Interviewer: The target is a bacterial peroxiredoxin: MSKDPDKLGIFVTNPQYMTHLMKIVEAAQRAGKKVKIFLTFKAIHLTKHSEFAKLVKMVPEEDLAICADSYVCEGFDVDTDIPAGMSPKQMRTQAFHGELLSQCGKYIVL

The starting minibinder is: GLLDEFKEFVREVAEKRGKSEDEILESAIEKAAEILENAEGNTITVDPDEIDEDLVGLVHDLIILWISPQEGELSGKSREEIKEKLREEVRNN

Predicted starting complex, target first:
């Protein structure tokens, strides 16, 4: 399938900016855009932020994932520490990154 | 849509800062254009530490407004070109 012009890819690398991430997602959705989000590096710590559950509910399961390698590197167990509201399918690898690049036409790095 | 809520946010920030709506709009446009002029290909990198907390929503709204209709690459636009187009989009919608 070709890239979806109405789908925005968001790479999140920094754990400090939950409010920024929420504002980007809200703005995109108000503009009628879909988002696809990959949390990597230290940004996987956002899964422990009090507002993270809101993000999980805002985005389809197939469009939100965390990097399993980063999760393990930061001391979490990908089998037992699955963030509330997420499923094991959302613990992803480079395959999700590839899906994001192939499905989205524009990207924001945060 | 996006611009209806955007204009409401501009009024709210202007009231909070004791500034005109035009001053707030120009501040948000300047920051958004600074971010957007540094686009690489189809990727925008945002450093949130460079955005005043009360402008965050406005700046992200403007970034989304810019990238939504773009059919080509995001890179290669000057700051002044971006600012002029953002002013035009806000005024015309």
């Amino acid at each position: 399938m070709s890239k979806d012009p109405d789908k925005l890819g968001i790479f999140v690398t920094n754990p400090q900016y939950m409010t920024h991430l929420m504002k980007i997602v809200e703005a995109a959705q108000r503009a009628g855009k879909k988002v696809k989000i990959f949390l990597t590096f230290k940004a996987i710590h956002l899964t422990k932020h009090s507002e993270f559950a809101k993000l999980v509910k805002m985005v389809p399961e197939e469009d939100l994932a965390i990097c399993a390698d980063s999760y393990v590197c930061e001391g979490f167990d990908v089998d037992t520490d699955i963030p509330a509201g997420m499923s094991p399918k959302q613990m992803r690898t480079q395959a999700f990154h590839g899906e994001l690049l192939s499905q989205c036409g524009k990207y924001i790095v945060l | 849509g996006l611009l209806d809520e955007f204009k409401e946010f501009v009024r709210e920030v202007a009231e909070k800062r004791g500034k005109s709506e035009d001053e707030i709009l120009e501040s948000a446009i300047e920051k958004a254009a600074e971010i957007l002029e540094n686009a690489e290909g189809n990727t925008i990198t945002v450093d949130p530490d460079e955005i005043d907390e009360d402008l965050v929503g406005l700046v992200h709204d403007l970034i989304i407004l810019w990238i939504s209709p773009q059919e080509g690459e995001l890179s290669g636009k000057s700051r002044e070109e971006i600012k002029e187009k953002l002013r035009e989009e806000v005024r015309n919608n």

Designer: All structures and outcomes here are computed rather than measured, reflecting how a structure prediction model rates each variant's interface.

Interviewer: What does the binder substitution L74E do?

Designer: It ranks worse than the start. In a binder loop, L74 rests against the target's K106. Glutamate, despite its complementary charge, finds no steady contact, and the backbone hydrogen bonds from binder Q70 and G72 to that lysine disappear.

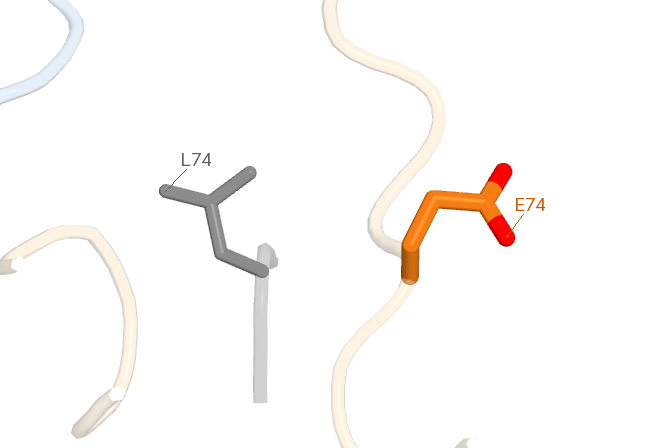
L74E, with the old binder laid onto the new pose, the old side chain gray and the new orange; target residues, blue in close-ups, are too distant to appear. Each close-up shows one of several predicted models, with close polar atoms joined by dashes; the text follows the consensus of the predictions, so the two can differ.

Interviewer: And D61E, in helix 3?

Designer: It ranks about the same, so aspartate stays. Both acids form a salt bridge with target R30. The longer glutamate also reaches target A27, while binder L2 loses its contact there.

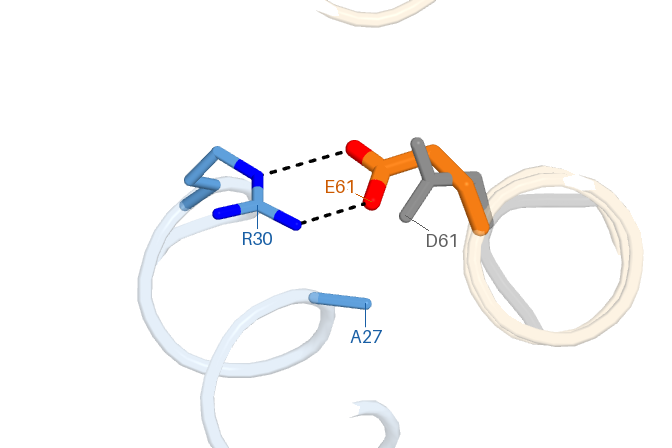
D61E with target A27 and R30.

Interviewer: What about N42K, in the loop before strand 1?

Designer: The modelled interaction gets weaker. Lysine keeps the backbone hydrogen bond with target Y107 but stops packing against target K106, possibly because the positive charges repel.

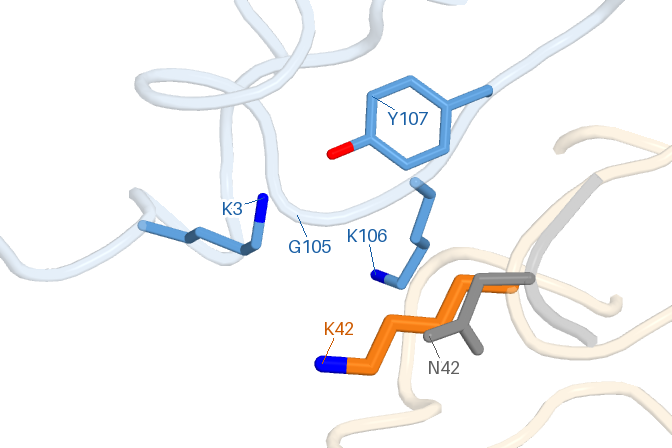
N42K with target K3, G105, K106 and Y107.

Interviewer: How does H60Q+L74E fare?

Designer: It underperforms in silico. In helix 3, glutamine still touches target H20 and I24 but lacks histidine's hydrogen bond to H20. Binder E74 only grazes target K106. Since L74E ranks worse alone, the effect of H60Q is unclear.

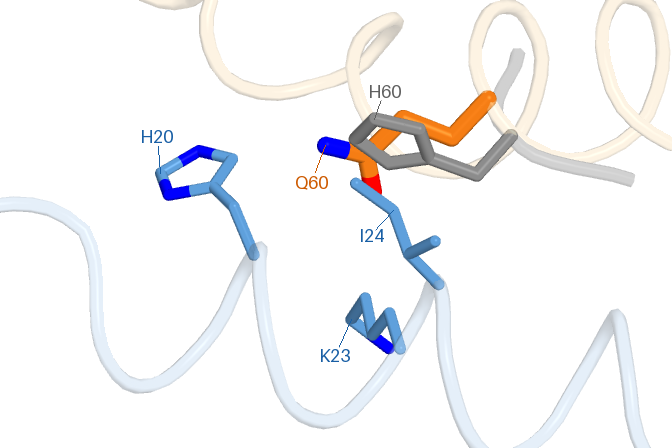
H60Q with target H20, K23 and I24.

Interviewer: And V56I+I63K, both in helix 3?

Designer: The pair ranks far worse, and the binder cannot be placed reliably. Originally, V56 sits against target H20 and K23, while I63 just brushes target I108. Crowding at 56 or a charge near nonpolar surface at 63 could be responsible.

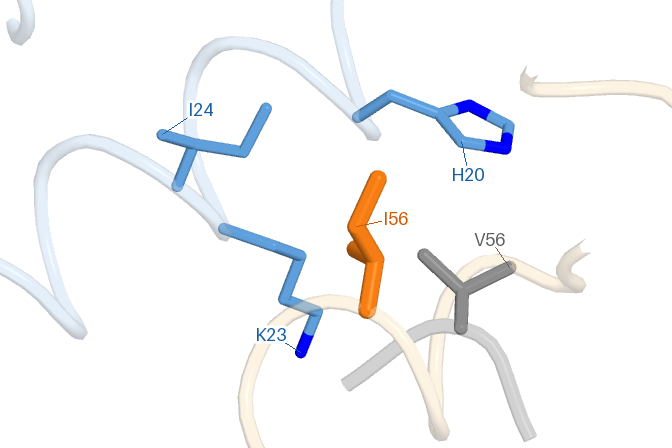
V56I with target H20, K23 and I24.

Interviewer: What happens with D49E, in the loop after strand 1?

Designer: It is predicted to bind more tightly and becomes the best design so far. Either acid packs against target Y17 and hydrogen-bonds to it. Glutamate's extra carbon may ease the geometry, but the contacts themselves don't explain the gain.

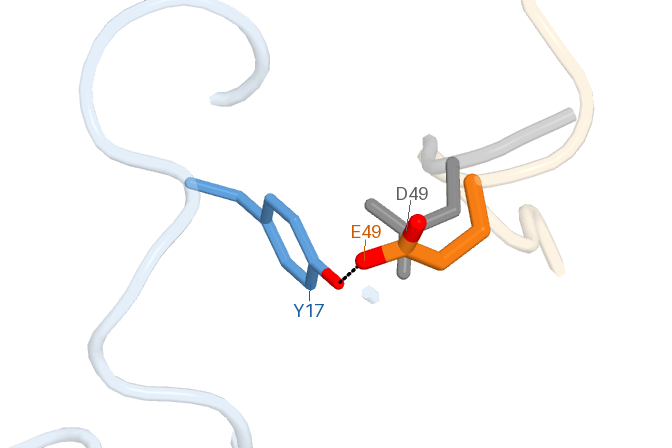
D49E with target Y17.

Interviewer: Building on that, what does T45W+V56T do?

Designer: It ranks worse, so neither is kept. In strand 1, tryptophan lies against target V109 as threonine did. At 56, the more polar threonine keeps target H20 but loses K23. That loss may matter, though the tryptophan could also contribute.

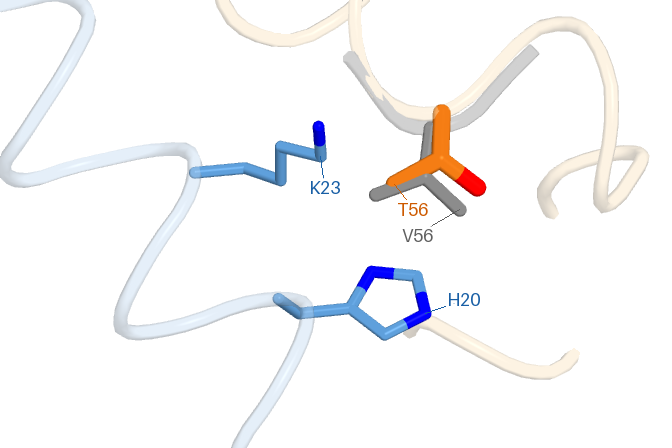
V56T with target H20 and K23.

Interviewer: And V56K+D61L?

Designer: The modelled interaction gets much weaker, leaving no trustworthy pose. Lysine would bring positive charge near target K23, and leucine cannot form a salt bridge with target R30. Either could hurt, and this step doesn't separate them.

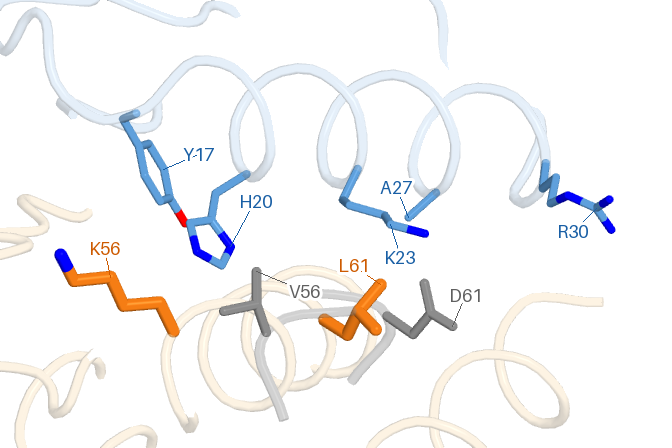
V56K+D61L with target Y17, H20, K23, A27 and R30.

Interviewer: What comes of N42D+T45S?

Designer: The ranking holds about level, and the pair is set aside. Aspartate keeps asparagine's contacts and adds a salt bridge to target K106. Meanwhile, the smaller serine scarcely reaches target V109, and binder Q70 loses its backbone hydrogen bond to K106. Gains and losses may cancel.

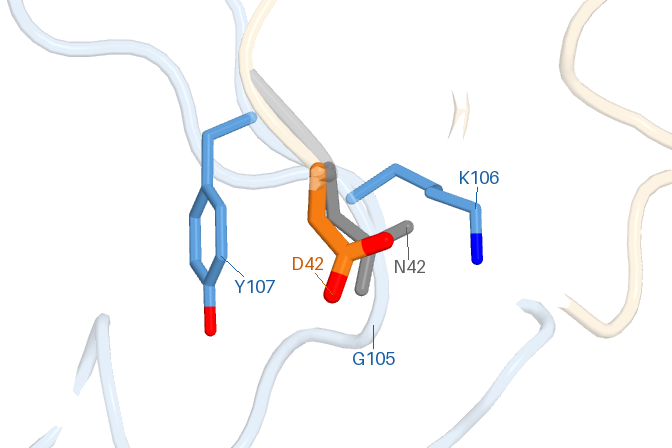
N42D with target G105, K106 and Y107.

Interviewer: How about N42L?

Designer: It underperforms by a wide margin in silico. Like lysine, leucine retains the backbone bond with target Y107 but loses the packing against target K106. That suggests a small polar side chain fits here, although the contacts don't explain why the drop is so large.

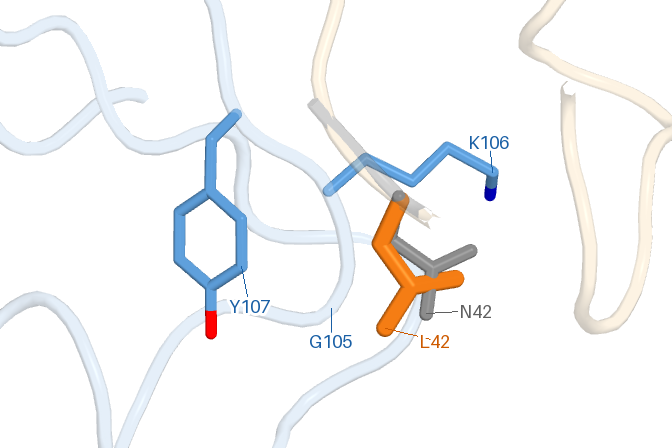
N42L with target G105, K106 and Y107.

Interviewer: What does D61G do?

Designer: It is predicted to bind more weakly. Without a side chain, this position loses its salt bridge to target R30 and hardly meets target A27. Glycine's flexibility may also destabilize helix 3.

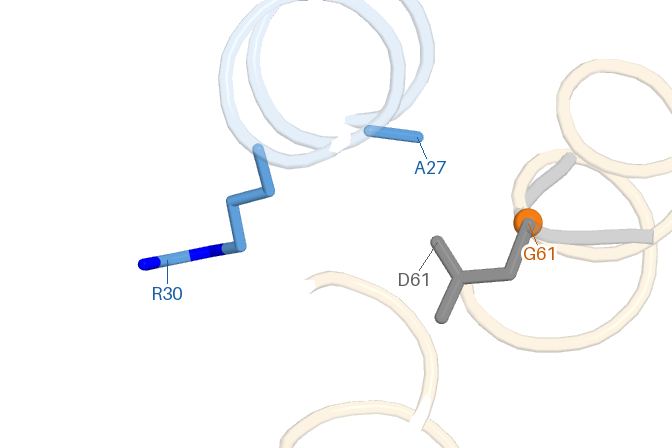
D61G with target A27 and R30.

Interviewer: And E5Q+F9Y, in helix 1?

Designer: Predicted binding is essentially unchanged, so neither carries forward. Glutamine still leans on target R30 without the salt bridge, which suggests that bridge is dispensable. Binder F9 only skimmed R30, and tyrosine makes no lasting contact.

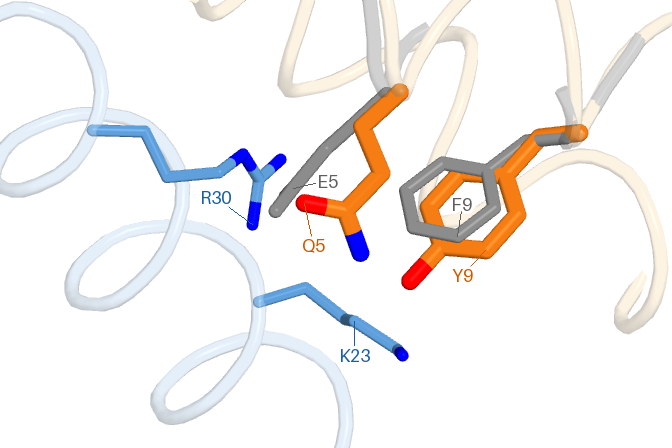
E5Q+F9Y with target K23 and R30.

Interviewer: What about F9K?

Designer: It ranks on a par with the best design so far and isn't adopted. Lysine places a positive charge near target R30, and binder D61 loses its salt bridge there. Since this costs so little, the D61G result may owe something to glycine itself.

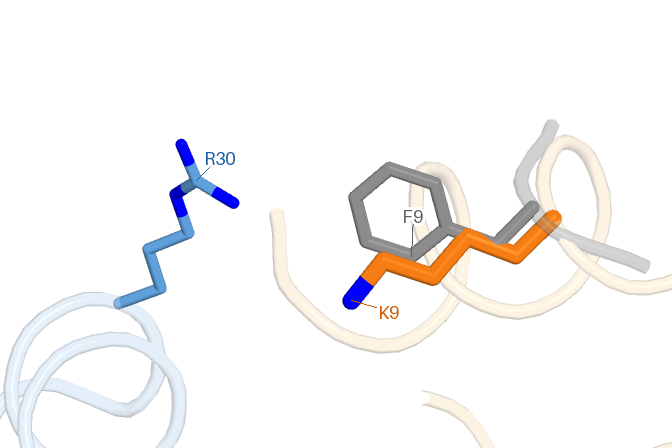
F9K with target R30.

Interviewer: How does I67K, in helix 3, turn out?

Designer: It ranks far worse, with no dependable placement of the binder. Isoleucine makes a hydrophobic contact with target L8. A lysine there would probably have to shed water from its charged group with little compensation.

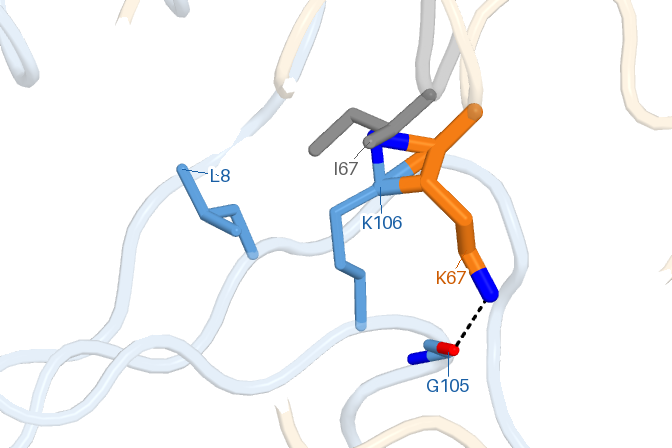
I67K with target L8, G105 and K106.

Interviewer: And I64M+G72Q?

Designer: The modelled interaction gets much stronger, and both join D49E in the best design so far. In helix 3, I64 touched target A27 and A28. The longer, flexible methionine keeps those and reaches target L8, A31 and K33. Loop position 72 goes from a glancing contact with target K106 to nothing steady.

Elsewhere, binder V46 and H60 gain packing on target H20, and binder I67 on target K33, while some contacts go, including binder E5's salt bridge. Fuller packing by methionine is a plausible explanation, but neither substitution is tested alone.

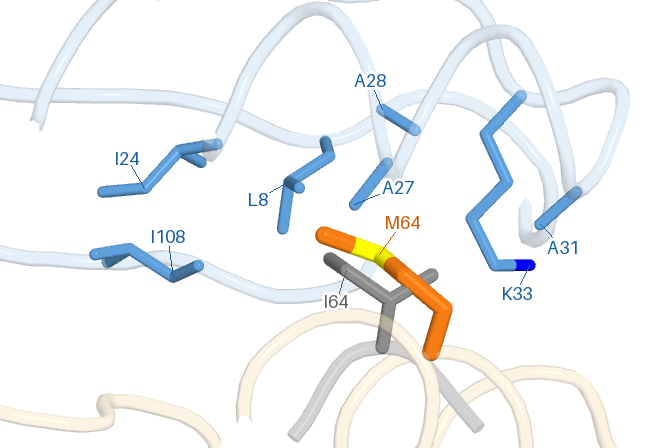
I64M with target L8, I24, A27, A28, A31, K33 and I108.

Interviewer: From there, what does P48F+I67R do?

Designer: It is predicted to bind far more weakly, and in a different pose. Loop residue P48 nestled against target Y17, H20 and L110, whereas phenylalanine lands by target K3, L101 and C104 through Y107. Position 67 leaves target L8 and K33 for T13 and V109. Arginine may be unsuited to the original nonpolar site, but this step alone cannot assign the cause.

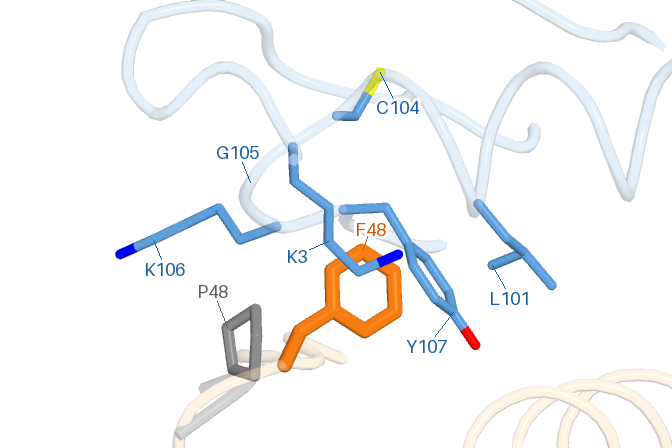
P48F, with the old binder laid onto the new pose, beside target K3, L101, C104, G105, K106 and Y107.

Interviewer: And P48F by itself?

Designer: It ranks about the same, so proline stays. F48 packs against target H20, and its backbone hydrogen-bonds to target Y17 and H20, while binder E49 loses its hydrogen bond to Y17. This points to I67R, alone or in combination, as the source of the previous drop.

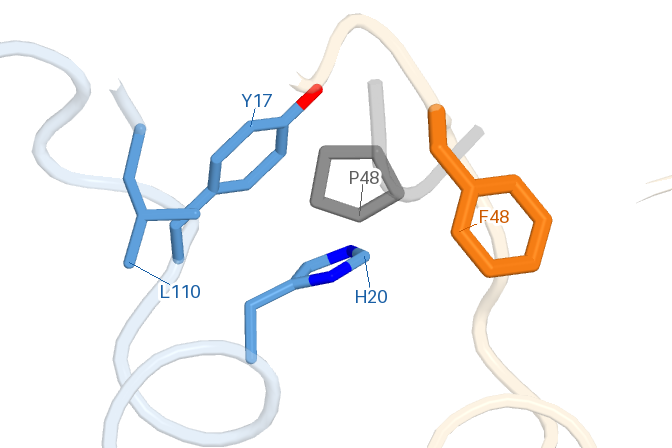
P48F with target Y17, H20 and L110.

Interviewer: Which design is best overall?

Designer: The one carrying D49E+I64M+G72Q, which ranks far better than the start and has a confidently predicted interface: GLLDEFKEFVREVAEKRGKSEDEILESAIEKAAEILENAEGNTITVDPEEIDEDLVGLVHDLIMLWISPQEQELSGKSREEIKEKLREEVRNN

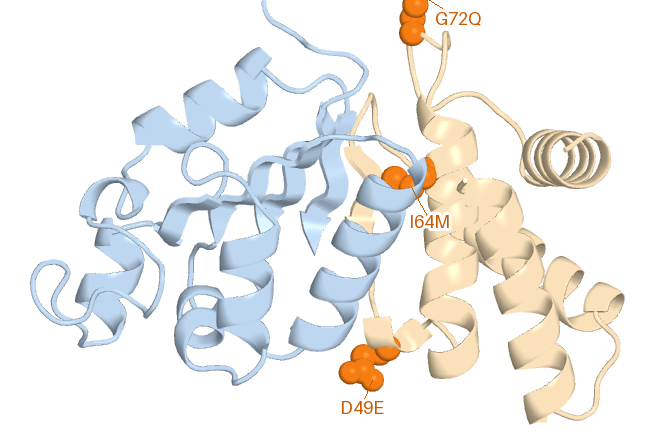
The final complex, with the target pale blue, the binder pale orange and the side chains of D49E+I64M+G72Q as orange spheres.

Interviewer: What does this target want from a binder?

Designer: The predictions favor a paired strand alongside a closely packed helix. The backbones of binder N42, I44 and V46 hydrogen-bond to target Y107 and V109. Position 42 does best with asparagine or aspartate beside target K106, and leucine is preferred to glutamate at 74.

On helix 3, they favor nonpolar side chains: valine at 56 against target H20 and K23, isoleucine at 67 against target L8, and methionine at 64, tested only with G72Q, among the target's alanines. Binder H60 and an acid at 61 supply polar partners for target H20 and R30. At 49, glutamate outranks aspartate beside target Y17. Binder positions 5, 9 and 48 appear more tolerant.

The predictions argue against lysine or leucine at 42, glycine at 61 and, especially, positive charge at 67. Replacing binder V56 also looks risky, though that evidence comes entirely from paired substitutions.